# Design review: a nanobody on the HEAT repeat-containing protein from Paenibacillaceae

## How the starting design sits

The target is a HEAT repeat-containing protein from Paenibacillaceae, possibly one domain of it; HEAT repeats are paired helices that stack into a scaffold. The binder is a nanobody of 125 residues. Both chains are numbered sequentially, so binder numbers do not follow an antibody scheme.

Target: MTSREDEIDDAVMDLSKFDDDQVIQILMKVANDVSFDYMIRASAGESLAEIWLRTSSIDFIQLGSLSEVALNEALSLIKSKRISWYKTFLELFPLKVV

Starting binder: EVQLVESGGGLVQPGGSLRLSCAASGFTISNRFIAWFRQAPGKEREGVSGIYPSKGSTYYADSVKGRFTISSDNAKNTVYLQMNSLRPEDTAVYYCARFNESPDEEDDDEDNFYWGKGTLVTVSS

Structures and effects alike are computed, not measured: each reported effect rests on how a structure prediction model rates the interface.

In the modelled complex, the binder covers a greasy patch on the target with charged residues around it. From CDR1, Phe33 lies against target Phe60, Ile61 and Leu92. From CDR2, Tyr52 and Tyr59 cover Ile61 and neighbouring residues, and Lys55 forms a salt bridge with target Asp59. In CDR3, Phe99 reaches target Ile58, Phe60 and Trp85, Asp109 pairs with Lys87, Asn112 touches Ser84 and Phe113 meets Thr88. The framework helps too, with Phe37, Arg45 and Gly47 all contacting target Glu91.

## CDR3 around positions 99 and 101

The first variant makes two substitutions, Phe99 to Leu and Glu101 to Leu. Carrying both, the binder is predicted to attach to the target less firmly, so the incumbent stays. Phe99 had covered Ile58, Phe60 and Trp85, while Glu101 only grazed Ser56. The model places neither leucine reliably, so the contacts do not explain the result, and the two changes cannot be separated.

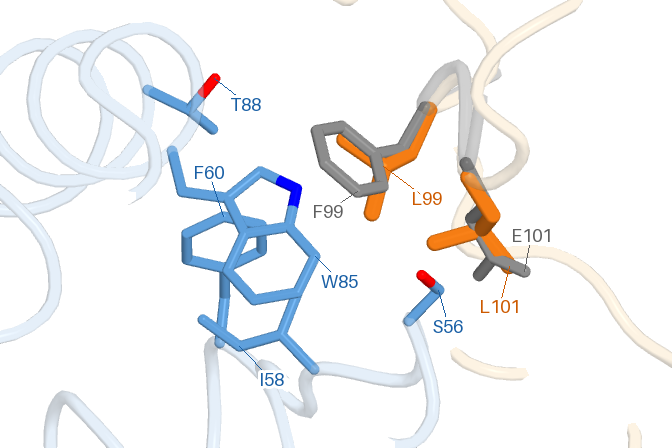
Phe99 to Leu and Glu101 to Leu, with the old side chains in gray, the new ones in orange and target residues including Ile58, Phe60 and Trp85 in blue. The close-ups each come from a single predicted structure, whose polar contacts are dashed; only those that persist from model to model count as bonds in the text.

The next variant has a single substitution, Glu101 to Ile. Were the binder to take it on, the expected result would be a loss of binding, and the incumbent is kept. Ile101 still only grazes target Ser56, and Glu105 gains a hydrogen bond to Ser84. One possible reason is that a greasy side chain gains little beside a polar serine.

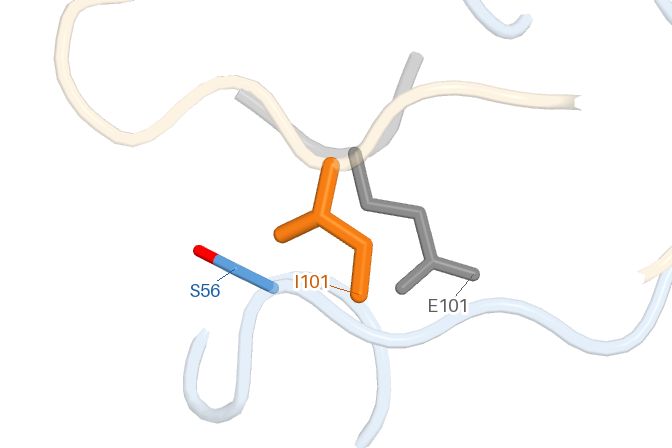
Glu101 to Ile, near target Ser56.

Another variant pairs Glu101 to Ile with Asp109 to Gly. This binder is predicted to bind far more weakly than the incumbent, which remains in place. Neither new residue has a dependable position. Ile101 alone brought a smaller predicted loss, so Gly109 appears to add harm in its company, perhaps because glycine offers no side chain where Asp109 had met Lys87.

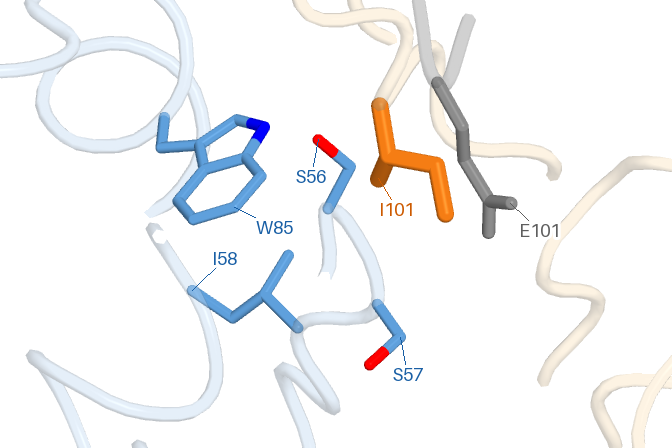
Glu101 to Ile in the variant that also carries Asp109 to Gly, with target Ser56, Ser57, Ile58 and Trp85.

## The end of CDR3, and Tyr52 in CDR2

Asn112 to Ser is the next substitution. Predicted binding to the target after it is much reduced, and the design is not carried forward. Asn112 had rested on target Ser84; Ser112 cannot be placed with confidence. Serine is shorter, so it probably reaches the target less well.

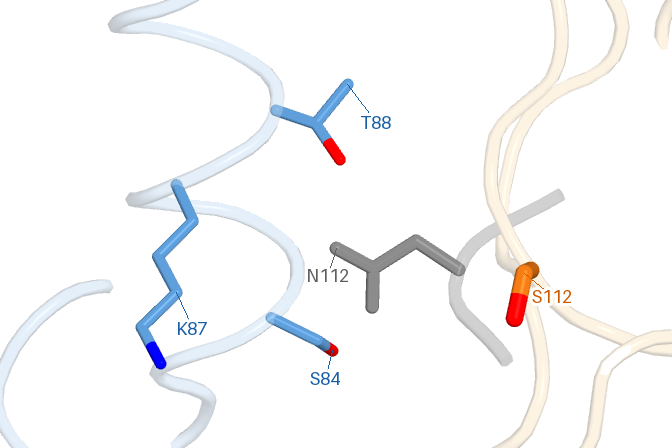
Asn112 to Ser, with target Ser84, Lys87 and Thr88.

In CDR2, the substitution is Tyr52 to Ser. Scoring it suggests much poorer binding to the target, so the incumbent stands. Tyr52 had lain against Asp59 and Ile61 while its side chain hydrogen-bonded to the backbone of Ile58 and Phe60. No trustworthy position emerges for Ser52, but a small side chain without a ring is unlikely to do both jobs.

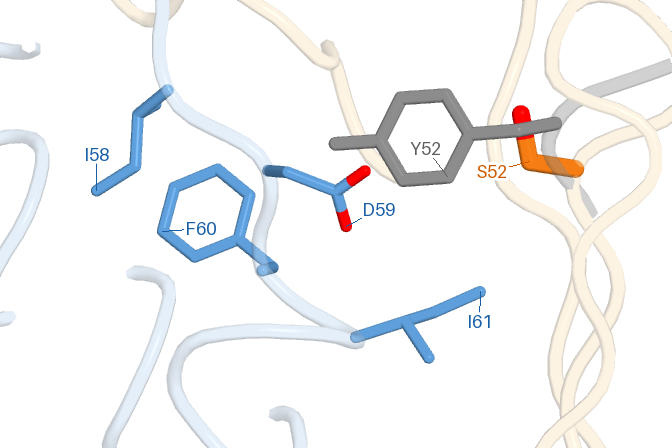
Tyr52 to Ser, with target Ile58, Asp59, Phe60 and Ile61.

Back in CDR3, Asp109 to Ser is tried alone. Carrying it, the binder is predicted to attach to the target about as firmly as before, and the incumbent is retained. Ser109 has no lasting contact with the target, so the salt bridge from Asp109 to Lys87 disappears at no clear predicted cost. That pairing may matter less than its charges suggest.

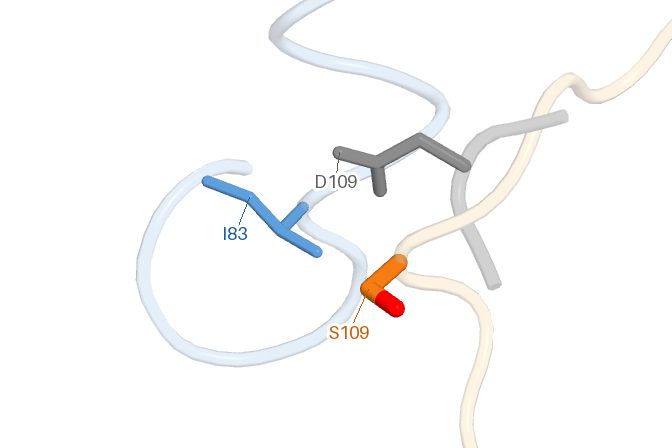
Asp109 to Ser, with the old binder laid onto the new pose and target Ile83 drawn.

The next variant combines Phe99 to Glu with Asp109 to Trp. Were the binder to take on both, the predicted result would be a loss of binding; the incumbent holds. Glu99 keeps Phe60 and hydrogen-bonds to Trp85, but no longer covers Ile58. Trp109 lies on Lys87 and Glu91, and the backbone of Asp107 hydrogen-bonds to Lys87. Meanwhile Phe37, Arg45 and Gly47 all lose their contacts with Glu91. A charged acid against greasy Phe60 may be part of the problem, though the pair cannot be untangled.

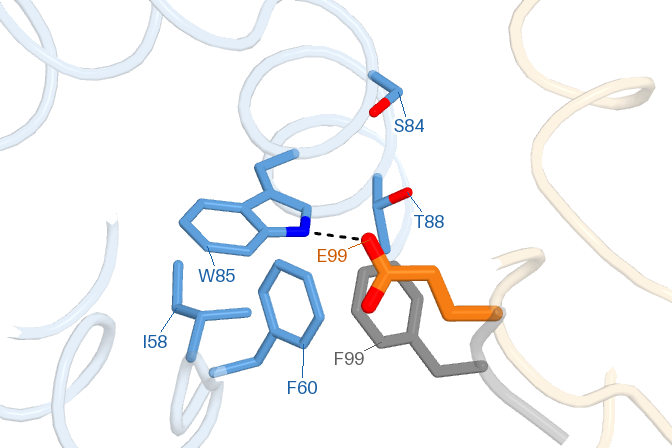
Phe99 to Glu in the variant that also carries Asp109 to Trp, with target residues including Phe60, Ser84 and Trp85.

## CDR2 and CDR1 over the greasy patch

The substitution here is Tyr59 to Ile. This binder is predicted to bind more weakly than the incumbent, which stays. Ile59 keeps target Ile61 and Phe93 but gives up Leu92, both the packing and the hydrogen bond to its backbone. Isoleucine has neither a ring nor a hydroxyl, and so probably covers less of the patch.

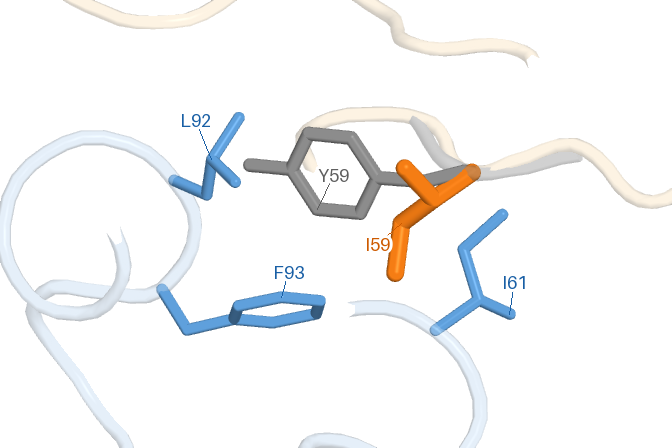
Tyr59 to Ile, with target Ile61, Leu92 and Phe93.

In CDR1, Phe33 to Ala is next. Predicted binding after this substitution is much reduced, and it is not adopted. Phe33 had filled the space against Phe60, Ile61 and Leu92; the position of Ala33 is uncertain. Alanine is probably too small to cover that surface.

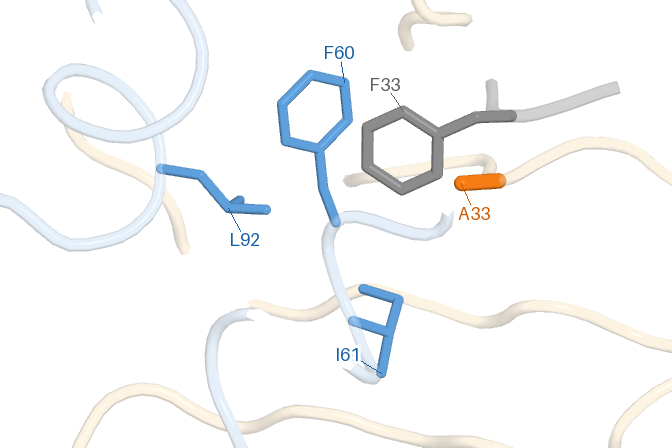
Phe33 to Ala, with target Phe60, Ile61 and Leu92.

Ser57 to Val follows, in CDR2. Scoring it suggests poorer binding to the target, leaving the incumbent unchanged. Ser57 had touched target Ile61, where a greasier side chain might seem welcome. Val57 has no reliable placement, and the contacts offer no explanation.

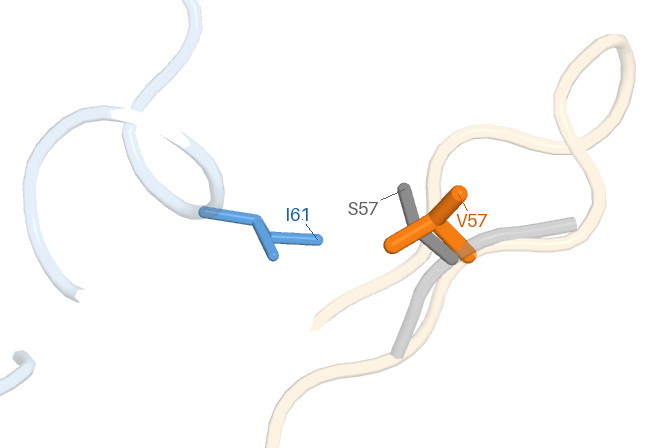
Ser57 to Val, with target Ile61.

## Both ends of CDR3, with CDR1

This variant joins Phe99 to Val with Asn112 to Arg. Carrying both, the binder is predicted to attach to the target more firmly, and it becomes the incumbent. Val99 touches Phe60 and Thr88. Arg112 lies along Ser84 and Lys87 and forms a salt bridge with Glu91, replacing the one from Arg45; Gly47 also loses its hydrogen bond there. The backbone of Glu101 now hydrogen-bonds to Arg82 and Trp85, and Pro103 meets Ser84. Arginine's positive charge plausibly suits Glu91, but neither substitution is isolated.

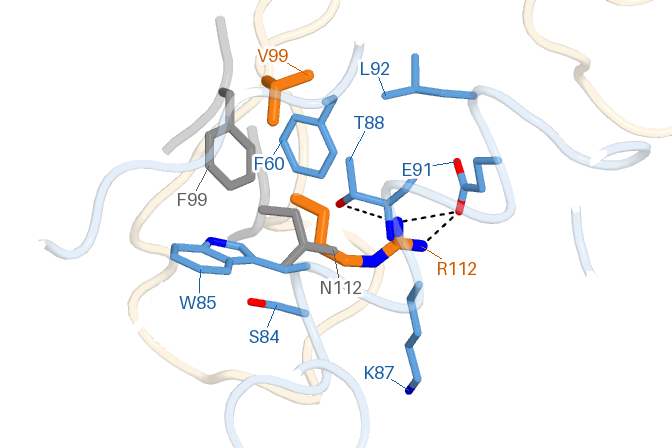
Phe99 to Val and Asn112 to Arg, with target residues including Phe60, Ser84, Lys87 and Glu91.

On this new incumbent, Phe33 to Tyr is combined with Glu101 to Lys. Were the binder to take on the pair, the predicted result would be a large loss of binding, so neither is kept. Tyr33 touches the same three residues as Phe33, but Lys101 loses the backbone hydrogen bonds to Arg82 and Trp85. Tyr59 also lets go of Ile61 and the backbone of Leu92, despite new contacts from Val99, Asp104 and Arg112. Placing a positive lysine near Arg82 may be unfavorable, though Tyr33 could share the blame.

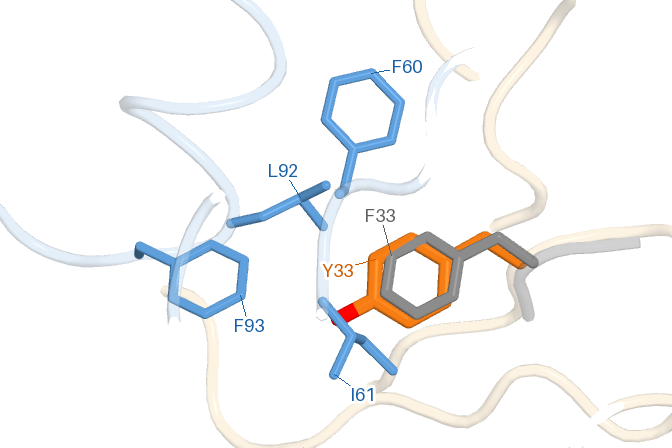
Phe33 to Tyr in the variant that also carries Glu101 to Lys, with target Phe60, Ile61, Leu92 and Phe93.

Glu105 to Asp is a subtler substitution. This binder is predicted to bind more weakly than the incumbent, which is unchanged. Neither Glu105 nor Asp105 holds a lasting contact. The visible change is next door: Glu106 still touches Ser84 but loses its hydrogen bonds there. Aspartate keeps the charge on a shorter side chain, so any effect is probably indirect.

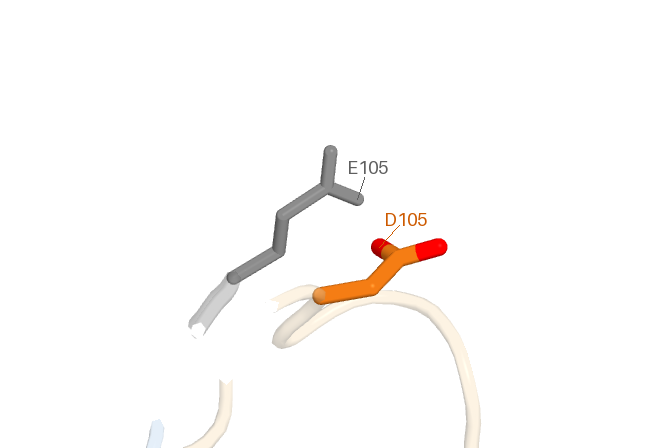
Glu105 to Asp, with the old binder laid onto the new pose and no target residue close enough to be drawn.

## Tyr59, position 101 and position 33

Tyr59 to Ala returns to CDR2. Predicted binding to the target after it is reduced, and Tyr59 stays. Ala59 still touches Ile61 and picks up Leu95, but loses Leu92 and Phe93. As with Ile59, a smaller side chain without a ring probably covers too little.

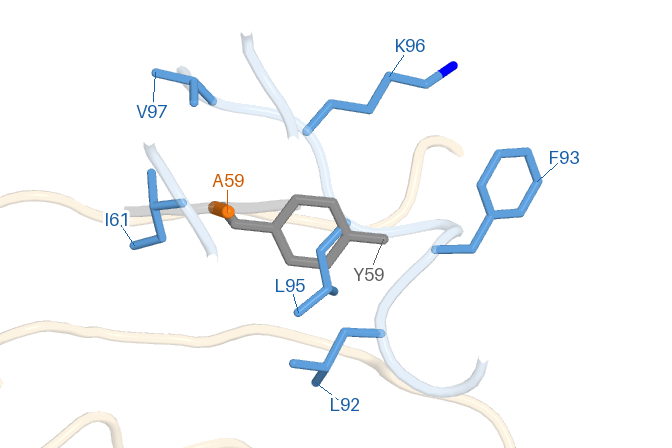
Tyr59 to Ala, with target residues including Ile61, Leu92, Phe93 and Leu95.

Glu101 to Ile now reappears, this time beside Val99 and Arg112. Scoring it suggests better binding to the target, and the result is the new incumbent. Ile101 lies against Ile58, Phe60 and Trp85, a greasy match for a greasy side chain. The backbone hydrogen bonds from position 101 go, while Ser102 gains one to Trp85. In the starting design Phe99 occupied those three residues, so the smaller Val99 may have made room.

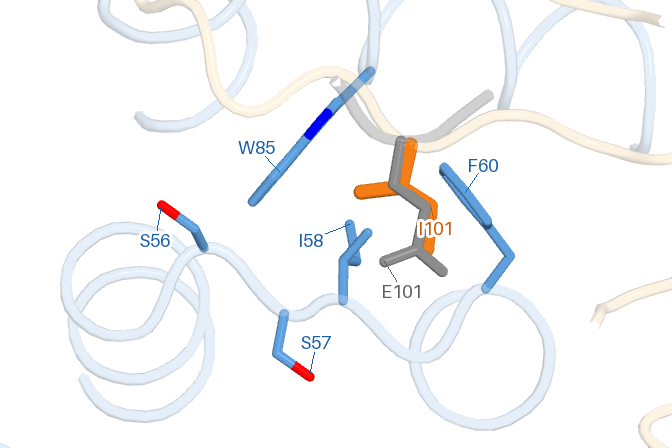
Glu101 to Ile, with target residues including Ile58, Phe60 and Trp85.

Phe33 to Leu is the substitution in CDR1. Carrying it, the binder is predicted to attach to the target more firmly, and it takes over as the incumbent. Leu33 keeps Phe60 and Ile61 but leaves Leu92, which Phe113 now covers. Asp107 comes to rest on Lys87, while Tyr59 loses its hydrogen bond to the backbone of Leu92. Leucine seems large and greasy enough here without a ring.

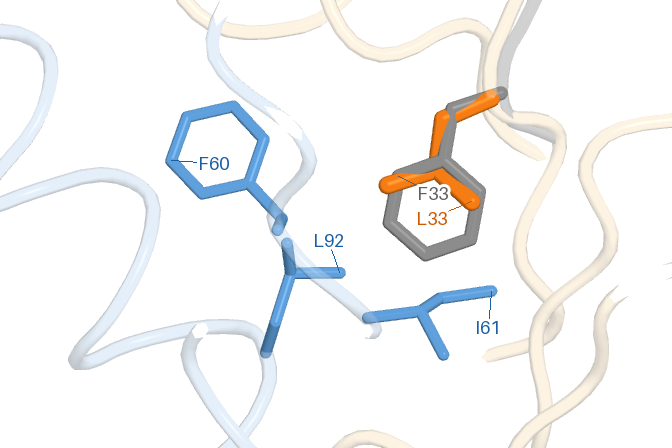
Phe33 to Leu, with target Phe60, Ile61 and Leu92.

## The best design

The last incumbent is the best overall, and is predicted to bind far better than the starting design. It carries Phe33 to Leu, Phe99 to Val, Glu101 to Ile and Asn112 to Arg, and the model is confident of its interface.

Final binder: EVQLVESGGGLVQPGGSLRLSCAASGFTISNRLIAWFRQAPGKEREGVSGIYPSKGSTYYADSVKGRFTISSDNAKNTVYLQMNSLRPEDTAVYYCARVNISPDEEDDDEDRFYWGKGTLVTVSS

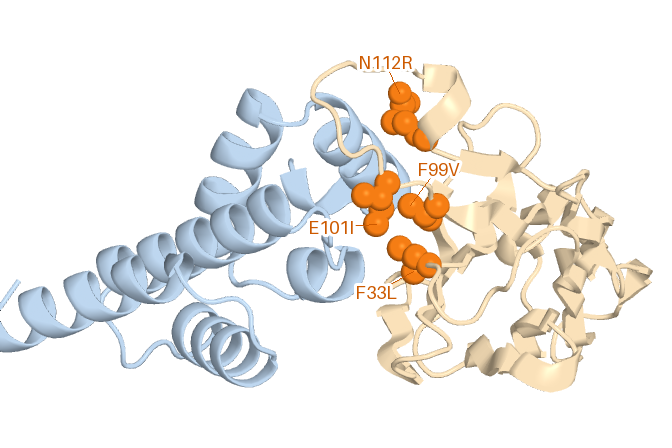
The whole final complex, with the target in pale blue, the binder in pale orange and the side chains that differ from the start as orange spheres.

## What this target wants from a binder

The predictions favor a greasy center with charges matched around it. Position 33 wants a sizeable greasy side chain against Phe60 and Ile61: leucine fares best and alanine very poorly, while tyrosine was seen only alongside Lys101. Tyr52 and Tyr59 are worth keeping, since every smaller replacement tried is predicted to weaken binding. Ser57 is also best left alone, for reasons that remain unclear.

In CDR3, positions 99 and 101 work together. Isoleucine at 101 is favored beside Val99 and Arg112, but not in the starting design. Arginine at 112 can pair with Glu91, though its benefit was seen only together with Val99; serine there is strongly disfavored. Asp109 tolerates serine, but glycine looks risky. Shortening Glu105 is best avoided, as, more tentatively, are an acid at 99 and a lysine at 101.